# Recognition of a glycosyltransferase surface by a nanobody

The target, a family 2 glycosyltransferase protein from Actinomycetes, or possibly one domain of it: MTEVADRVTVVMITHNRRAELERTLKHMTSLSDEAPIVLVDNASTDGTVEMVRDLFPEVRLLALSENLGGVARNRAVDIVTTPYVAFCDDDTRWQEGALSLGAARLDA

The starting binder, a 121-residue nanobody: QVQLVESGGGLVQAGGSLRLSCAASGYTDSIGWVGWFRQAPGKEREGVAAMDYRYGFTLYADSVKGRFTISRDKGKNTVYLQMDSLKPEDTATYYCAADFVYSESGEWEHWGQGTQVTVSS

The two are predicted to dock like this:
Amino acid sequence: MTEVADRVTVVMITHNRRAELERTLKHMTSLSDEAPIVLVDNASTDGTVEMVRDLFPEVRLLALSENLGGVARNRAVDIVTTPYVAFCDDDTRWQEGALSLGAARLDA
Amino acid sequence: QVQLVESGGGLVQAGGSLRLSCAASGYTDSIGWVGWFRQAPGKEREGVAAMDYRYGFTLYADSVKGRFTISRDKGKNTVYLQMDSLKPEDTATYYCAADFVYSESGEWEHWGQGTQVTVSS
């Protein structure tokens, strides 16, 4: 299996950044790679969880009951089934093809 | 003439941690991708972690996910690999690699000499 969606899972963490996250997810879900996205929410109180559930049902949301900071991404690790895991910030907007290139880098 | 120098390897007991560093010098251009690879005796070299140096996008092999973290200090042209919850299976020579922003080949242009990590049970 050589498609990016079978090779890489994107993991993102967020906390109280609803507007920035919405823009990032709009960008990331528009990419043709269709890579699975797991979003770990660090106990947001600004409507982030509701926004994701309403606007991005394709994103797998892990809503935590407390803010774990950066280690929150480890909660996503157990559910990742692809050979590679990609971590990005909730305001990162990479270009079309970036995940494929990253996977190729690790295959070398 | 780009040079990559790894440091921070050593002997550690299972469950322990190490932080590897990779210092880059000799660049006339911006770093594009950086990565860490490892090779155990009798095994093929394998990719461990990679980063798009400018944007901070990182990828990890399944065998190290949740335990290893690649990071960078742009001010020092230095890349790190934080290795936690180490296992005997992580024993290997670890190499850093880098290429320039304009490389689209998927091939690494520069490699370090390696640093040994030994995890005892």
């Amino acid at each position: 299996m050589t498609e990016v969606a079978d090779r890489v899972t994107v993991v993102m963490i967020t906390h109280n950044r609803r507007a920035e996250l919405e823009r990032t997810l709009k960008h990331m879900t528009s990419l043709s790679d269709e890579a699975p996205i797991v979003l770990v929410d660090n106990a947001s109180t600004d409507g982030t969880v509701e926004m994701v559930r309403d606007l991005f049902p394709e994103v797998r949301l892990l809503a935590l009951s407390e803010n774990l900071g950066g280690v929150a991404r480890n909660r996503a690790v157990d559910i990742v089934t692809t050979p590679y895991v990609a971590f990005c910030d909730d305001d990162t907007r990479w270009q079309e093809g970036a995940l494929s290139l990253g996977a190729a880098r690790l295959d070398a | 003439q780009v040079q990559l120098v790894e440091s921070g390897g050593g002997l550690v007991q299972a469950g322990g941690s190490l932080r590897l560093s990779c210092a880059a010098s000799g660049y006339t251009d911006s770093i594009g991708w950086v990565g860490w690879f490892r090779q155990a005796p009798g095994k093929e070299r394998e990719g461990v972690a990679a980063m798009d140096y400018r944007y901070g996008f990182t990828l990890y092999a399944d065998s190290v996910k949740g335990r290893f973290t690649i990071s960078r200090d742009k001010g020092k042209n230095t890349v790190y690999l934080q290795m936690d919850s180490l296992k005997p299976e992580d024993t290997a020579t670890y190499y850093c690699a880098a290429d320039f922003v304009y490389s689209e080949s998927g091939e690494w242009e520069h490699w370090g000499q390696g640093t040994q990590v030994t995890v005892s049970s």

Each chain is numbered sequentially, not by an antibody scheme. All structures, and the effect of every mutation, come from computation rather than measurement.

The site on the target combines a strand, Tyr84 to Phe87, with a helical stretch from Ala98 to Leu106. The binder's Thr58, Tyr60 and Asp62 form backbone hydrogen bonds with the target's Phe87, Val85 and Pro83, respectively. From the binder's CDR2, Phe57 and Leu59 lie against a largely nonpolar patch that includes the target's Val8, Ala86, Trp94, Leu99 and Gly102. The target's Arg105 meets the binder's Trp33, Asp99, Gly106 and Trp108.

Each candidate is made by mutating the incumbent, the best binder so far, and is compared with it.

## 1. Position 55

With tyrosine 55 to phenylalanine in place, the target is predicted to be engaged about as well as by the incumbent. Neither ring makes a lasting contact from this CDR2 position, so removing the hydroxyl costs no evident interaction. The starting design stays.

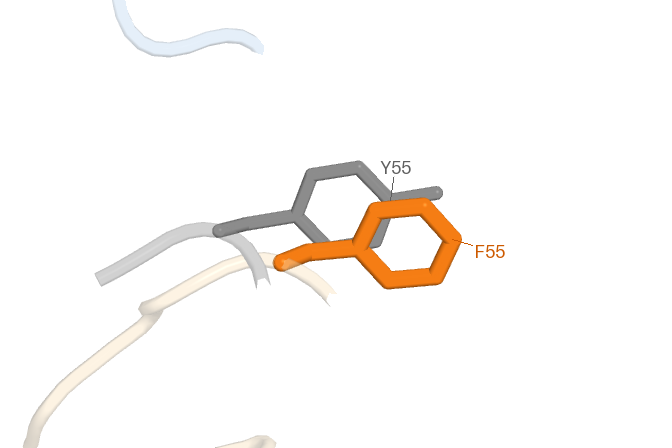
Tyrosine 55 to phenylalanine, with the old side chain gray and the new one orange; target residues, blue in these close-ups, are too distant to appear here. Here and below, any dashes link polar atoms that lie close in one sampled model; the text counts only contacts that most of the models share.

## 2. Positions 57, 59 and 103

When phenylalanine 57 to leucine, leucine 59 to serine and serine 103 to asparagine are introduced, predicted binding is greatly weakened. The candidate has no reliable placement on the target and is dropped. In the incumbent, Phe57 rests on the target's Ala86, Trp94, Ala98 and Leu99, and Leu59 on its Val8, Ala86 and Gly102, while the binder's Ser103 has no regular partner. Shrinking both hydrophobic side chains, and making one polar, plausibly leaves the patch poorly covered, though no single mutation can be blamed.

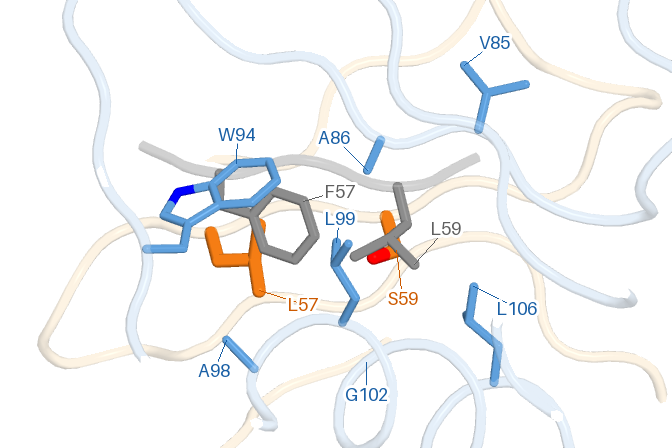
Phenylalanine 57 to leucine and leucine 59 to serine, near the target's Ala86, Trp94, Leu99 and Gly102.

## 3. Positions 59 and 106

Leucine 59 to glycine with glycine 106 to serine, compared with the incumbent, is predicted to reduce affinity sharply. No dependable complex emerges, and the pair is discarded. Glycine at 59 removes the side chain that covers the target's Val8 and Ala86. Serine at 106 may restrict the CDR3 backbone where it hydrogen-bonds to the target's Arg105. Either could contribute.

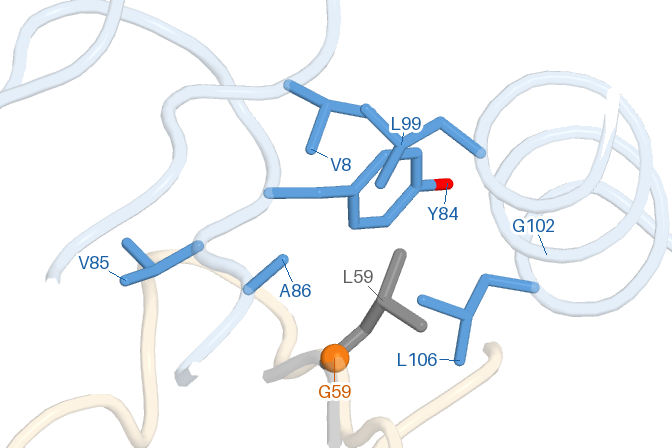
Leucine 59 to glycine, among the target's Val8, Ala86, Gly102 and Leu106.

## 4. Position 59

Leucine 59 to phenylalanine merits a look because it leaves predicted binding about where it was. The ring keeps leucine's contacts and also reaches the target's Trp94, Leu99 and Leu106, while the binder's Asp99 settles against the target's Arg105. The patch appears to have room for a larger hydrophobic group, but the wider contact brings no advantage. Leucine is retained.

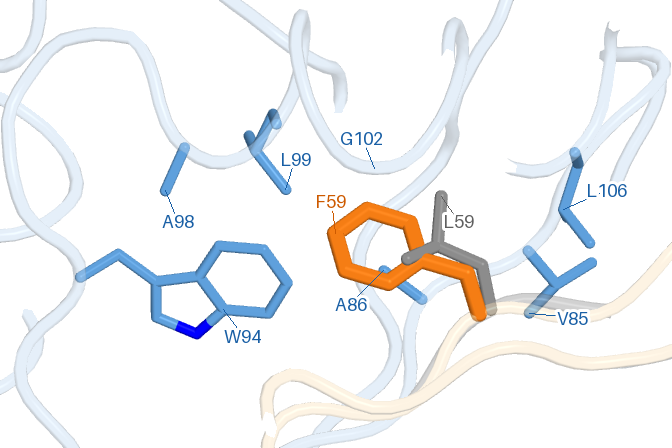
Leucine 59 to phenylalanine, with the target's Ala86, Trp94, Leu99 and Leu106.

## 5. Positions 50, 58 and 106

With alanine 50 to glutamate, threonine 58 to proline and glycine 106 to valine in place, the target is expected to be engaged far less well. The candidate cannot be positioned with confidence and is set aside. Glutamate brings a charge where Ala50 touches the target's nonpolar Leu106. Proline lacks the amide hydrogen for strand pairing, where Thr58 bonds to the target's Phe87. Valine could strain the CDR3 backbone beside the target's Arg105. These possible costs cannot be separated.

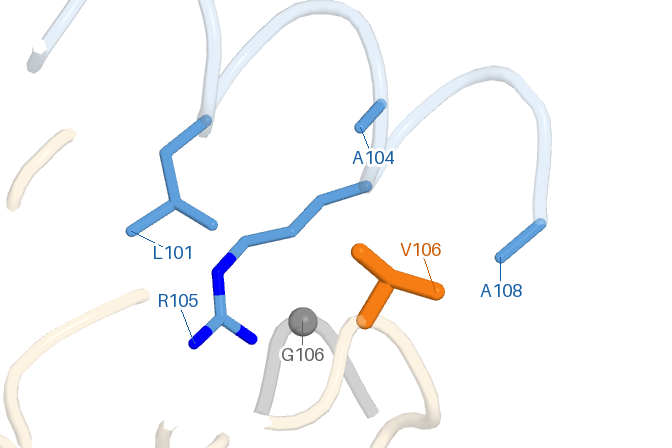
Glycine 106 to valine, near the target's Leu101, Ala104, Arg105 and Ala108.

## 6. Positions 50, 59 and 99

When alanine 50 to tryptophan, leucine 59 to tryptophan and aspartate 99 to glutamate enter the incumbent, computed binding falls steeply. No credible arrangement is found, and none of them is kept. Two bulky indoles may overfill the space beside the target's Leu106 and Ala86, even though one phenylalanine fits at 59. Glutamate preserves the charge of Asp99, but its extra length could disturb the salt bridge to the target's Arg105.

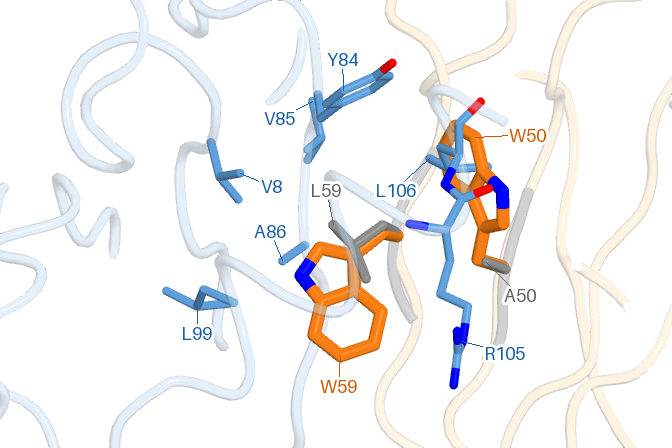
Leucine 59 to tryptophan and alanine 50 to tryptophan, laid onto the earlier design's pose near the target's Val8, Ala86, Arg105 and Leu106.

## 7. Position 55

Tyrosine 55 to arginine, set against the incumbent, is predicted to preserve affinity. The arginine only grazes the target's Gln95. Elsewhere, the binder's Arg45 gains a hydrogen bond to the backbone of the target's Ala108, and the binder's Gly106 loses its bond to the target's Arg105. Tolerance of both a charge and a plain ring suggests that position 55 is peripheral in this design. The incumbent stands.

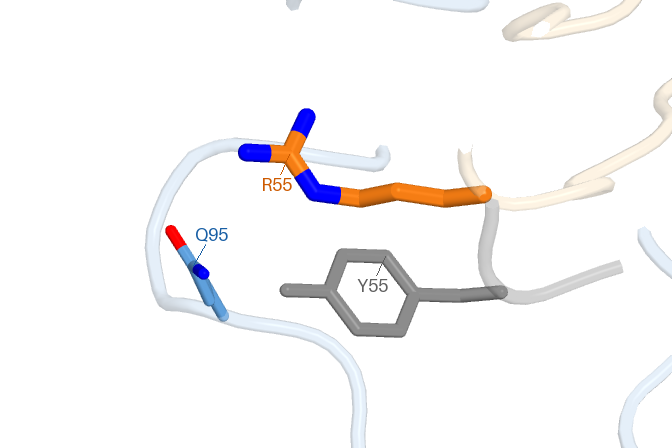
Tyrosine 55 to arginine, beside the target's Gln95.

## 8. Positions 52 and 54

Aspartate 52 to histidine with arginine 54 to glycine merits a look because it improves predicted binding. Neither CDR2 position holds a contact before or after. However, the binder's Tyr55 now lies on the target's Trp94, and two contacts seen in earlier candidates return: the binder's Arg45 with the target's Ala108, and its Asp99 against the target's Arg105. Replacing two charged residues, one with flexible glycine, may let the loop settle differently. Both mutations pass into the new incumbent.

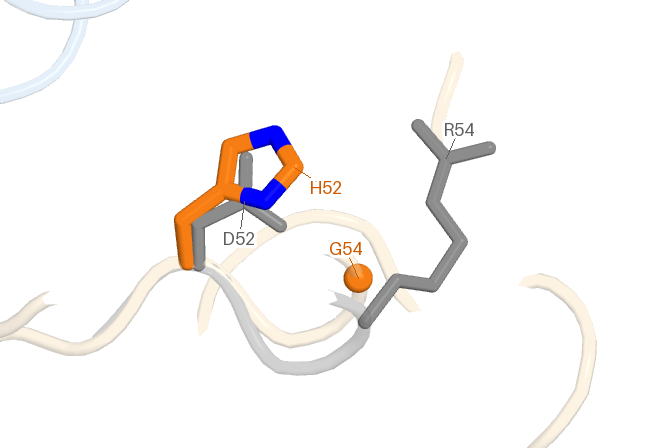
Aspartate 52 to histidine and arginine 54 to glycine, with no target residue near enough to draw.

## 9. Positions 55 and 108

With tyrosine 55 to threonine and tryptophan 108 to tyrosine in place, modelled engagement is much poorer than the incumbent's. Threonine gives up Tyr55's contact with the target's Trp94 and its hydrogen bond to the Gln95 backbone. In CDR3, Tyr108 keeps tryptophan's interactions with the target's Arg105 and adds one with Ala108.

The binder's Phe57 gains the target's Leu99, but its Thr58 loses the backbone bond to the target's Phe87, and its Phe37 and Ala61 part from the target's Leu106 and Tyr84. This suggests a wider loosening that cannot be assigned to either mutation. Both are rejected.

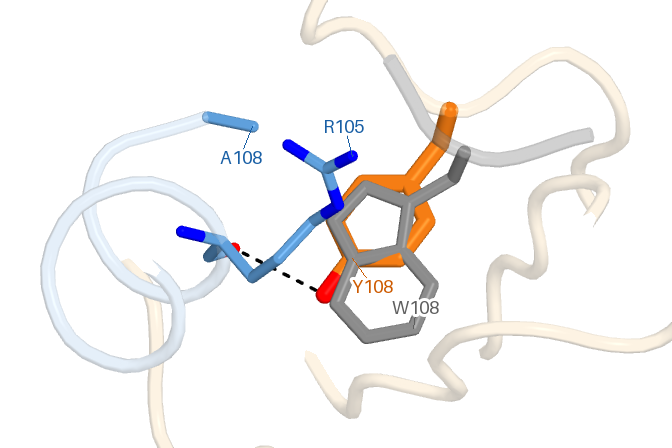
Tryptophan 108 to tyrosine, against the target's Arg105 and Ala108.

## 10. Position 105

When serine 105 to glycine is introduced into the incumbent, predicted binding is improved. This CDR3 residue of the binder has no persistent contact in either form, so contacts do not explain the gain. Glycine may allow the loop a more comfortable turn. The candidate becomes the incumbent.

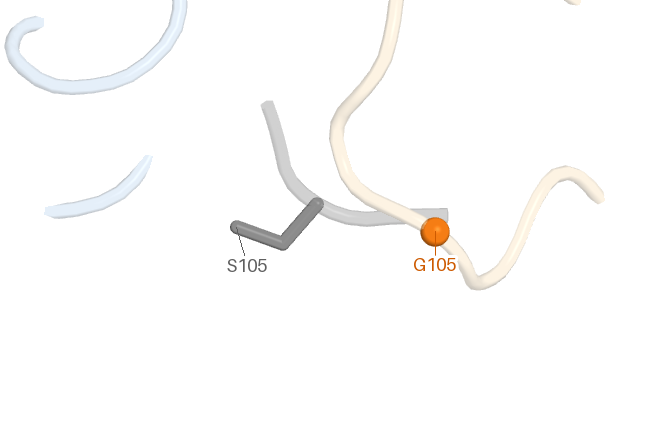
Serine 105 to glycine, with the old binder laid onto the new pose and no target residue within drawing range.

## 11. Positions 50, 57 and 58

Alanine 50 to tyrosine, phenylalanine 57 to tyrosine and threonine 58 to phenylalanine, compared with the incumbent, are predicted to reduce affinity severely. The binding geometry becomes uncertain, and the candidate is abandoned. Tyrosine at 50 may crowd the target's Leu106. At 57 it adds a hydroxyl to a ring that sits among the target's Cys88, Trp94 and Ala98, while a ring at 58 could upset the pairing with its Phe87. Every candidate that enlarges Ala50 fares badly, but each carries other mutations too.

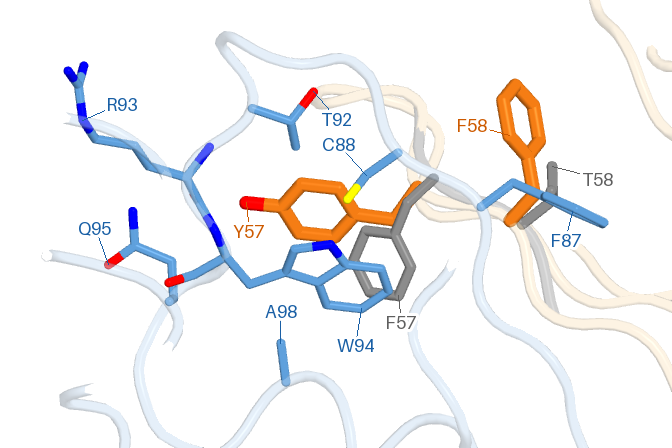
Phenylalanine 57 to tyrosine and threonine 58 to phenylalanine, near the target's Phe87, Cys88, Trp94 and Ala98.

## 12. Positions 31 and 53

Isoleucine 31 to leucine with tyrosine 53 to phenylalanine merits a look because it impairs predicted binding. These conservative changes, in CDR1 and CDR2 respectively, involve no stable contact with the target before or after, so the interface offers no explanation. The incumbent is unchanged.

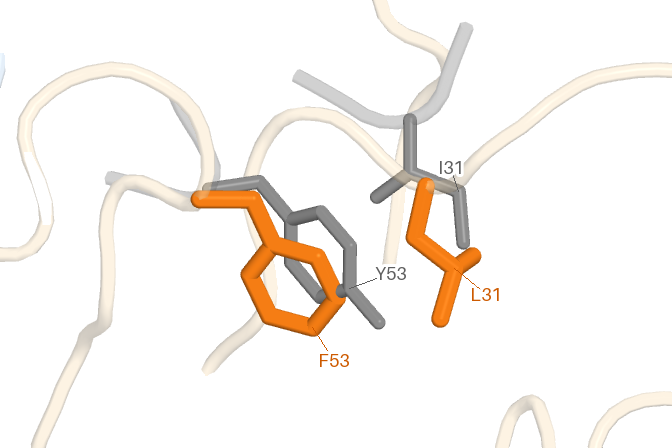
Isoleucine 31 to leucine and tyrosine 53 to phenylalanine, with no target residue close enough to show.

## 13. Position 100

With phenylalanine 100 to tryptophan in place, the target is predicted to be engaged less well than by the incumbent. Neither ring touches the target consistently. An indirect effect on CDR3, next to the binder's salt-bridging Asp99, is conceivable. Phenylalanine stays.

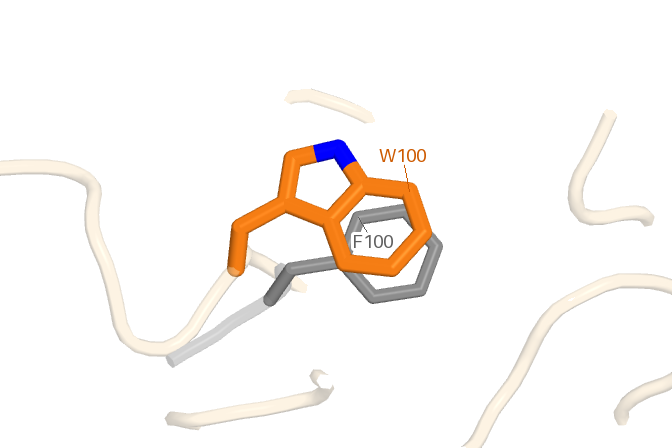
Phenylalanine 100 to tryptophan, with no target residue nearby to draw.

## 14. Positions 55 and 100

When tyrosine 55 to glycine and phenylalanine 100 to tryptophan are introduced together, predicted binding is essentially unchanged. Trp100 remains without a partner, and Gly55 trades tyrosine's interactions for a faint touch on the target's Thr92 and Trp94. The binder's Phe57 shifts from the target's Cys88 to Leu99, its Leu59 gains the target's Val8 and Tyr84, and its Gly106 releases the target's Arg105.

Since Trp100 alone is unfavorable, Gly55 appears to compensate, perhaps by letting CDR2 seat differently on the nonpolar patch. The incumbent nevertheless holds.

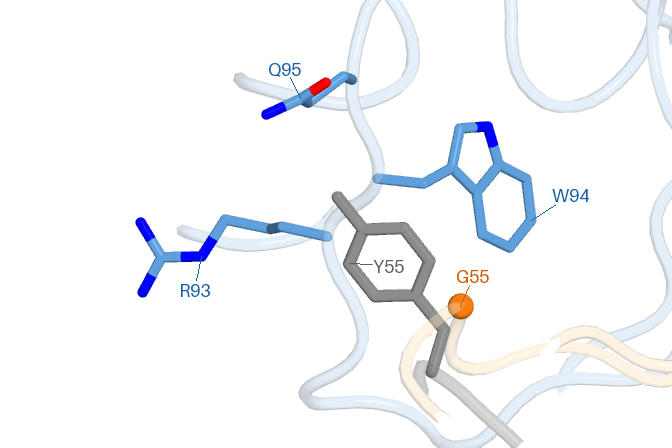
Tyrosine 55 to glycine, near the target's Arg93, Trp94 and Gln95.

## 15. Positions 55 and 57

Tyrosine 55 to phenylalanine with phenylalanine 57 to glycine, relative to the incumbent, is predicted to reduce affinity. Phe55 still rests on the target's Trp94 but loses the hydrogen bond to Gln95. Gly57 merely brushes that tryptophan and gives up the target's Cys88 and Ala98. The binder's Leu59 picks up the target's Val8 and Trp94, while its Gly106 loses the bond to the target's Arg105. The missing ring at 57 is the likelier cost, although it is not tested alone. Neither mutation is kept.

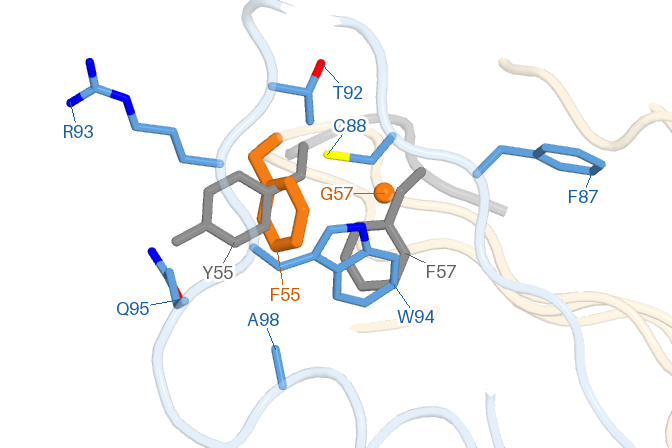
Tyrosine 55 to phenylalanine and phenylalanine 57 to glycine, beside the target's Cys88, Trp94, Gln95 and Ala98.

## 16. Positions 31, 53 and 55

The combination of isoleucine 31 to leucine, tyrosine 53 to phenylalanine and tyrosine 55 to glycine merits a look because it strengthens predicted binding. None of the new residues makes a sustained contact, and Tyr55's hold on the target's Trp94 and Gln95 is gone. As in candidate 14, the binder's Phe57 exchanges the target's Cys88 for Leu99, its Leu59 gains the target's Val8 and Tyr84, and its Gly106 lets go of the target's Arg105.

This candidate differs from the unfavorable candidate 12 only by Gly55, so glycine makes the difference in this setting, possibly by letting Phe57 and Leu59 fit better. All three mutations are carried forward.

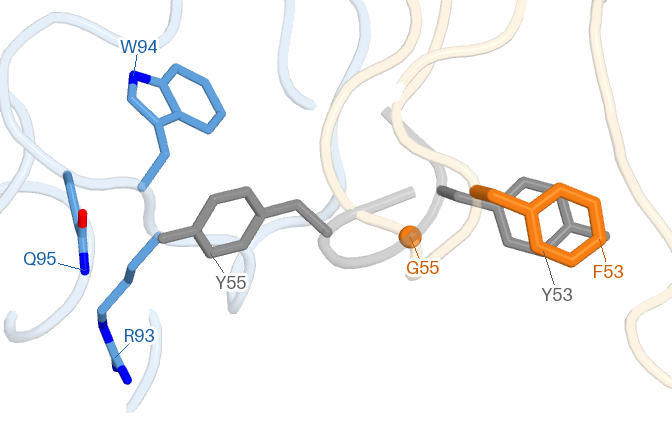
Tyrosine 55 to glycine and tyrosine 53 to phenylalanine, with the target's Arg93, Trp94 and Gln95.

## The resulting design

Candidate 16 is the best overall, with a confidently modelled interface and far better predicted binding than the starting design. It carries Leu31, His52, Phe53, Gly54, Gly55 and Gly105.

Its sequence: QVQLVESGGGLVQAGGSLRLSCAASGYTDSLGWVGWFRQAPGKEREGVAAMHFGGGFTLYADSVKGRFTISRDKGKNTVYLQMDSLKPEDTATYYCAADFVYSEGGEWEHWGQGTQVTVSS

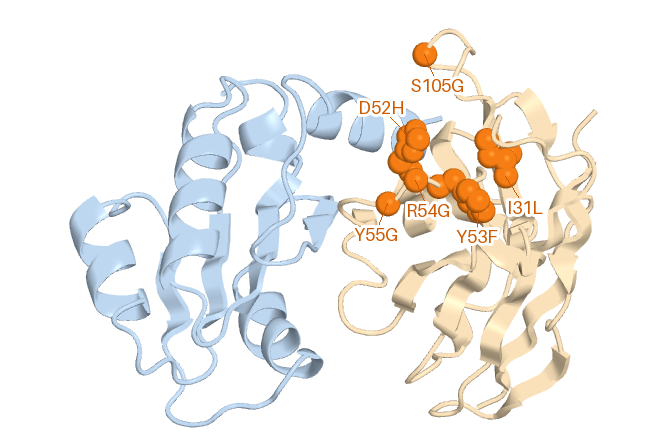
The whole final complex, with the target pale blue, the binder pale orange and the side chains that differ from the start as orange spheres.

## What the target asks of a binder

The predictions favor keeping the hydrophobic center intact: phenylalanine at binder position 57, over the target's Trp94 and Leu99, and leucine or phenylalanine at 59, over its Val8 and Ala86. Alongside, the binder's Thr58, Tyr60 and Asp62 pair with the target's backbone, and its Lys65 and Thr69 add hydrogen bonds to the target's Val77, Val80 and Arg73. A small Ala50 suits the target's Leu106. The target's Arg105 is served by the binder's acidic Asp99 and aromatic Trp33 and Trp108.

The predictions disfavor combinations that shrink 57 or 59, put bulk or charge at 50, or place proline or a ring at 58, though these changes are seen only alongside others. Extra contacts do not guarantee a gain, and none of the six retained substitutions touches the target steadily. What the predictions reward is change in the surrounding loops, notably glycine at binder position 105 and, in the combinations tried, at 54 and 55, which may help the existing contact residues settle.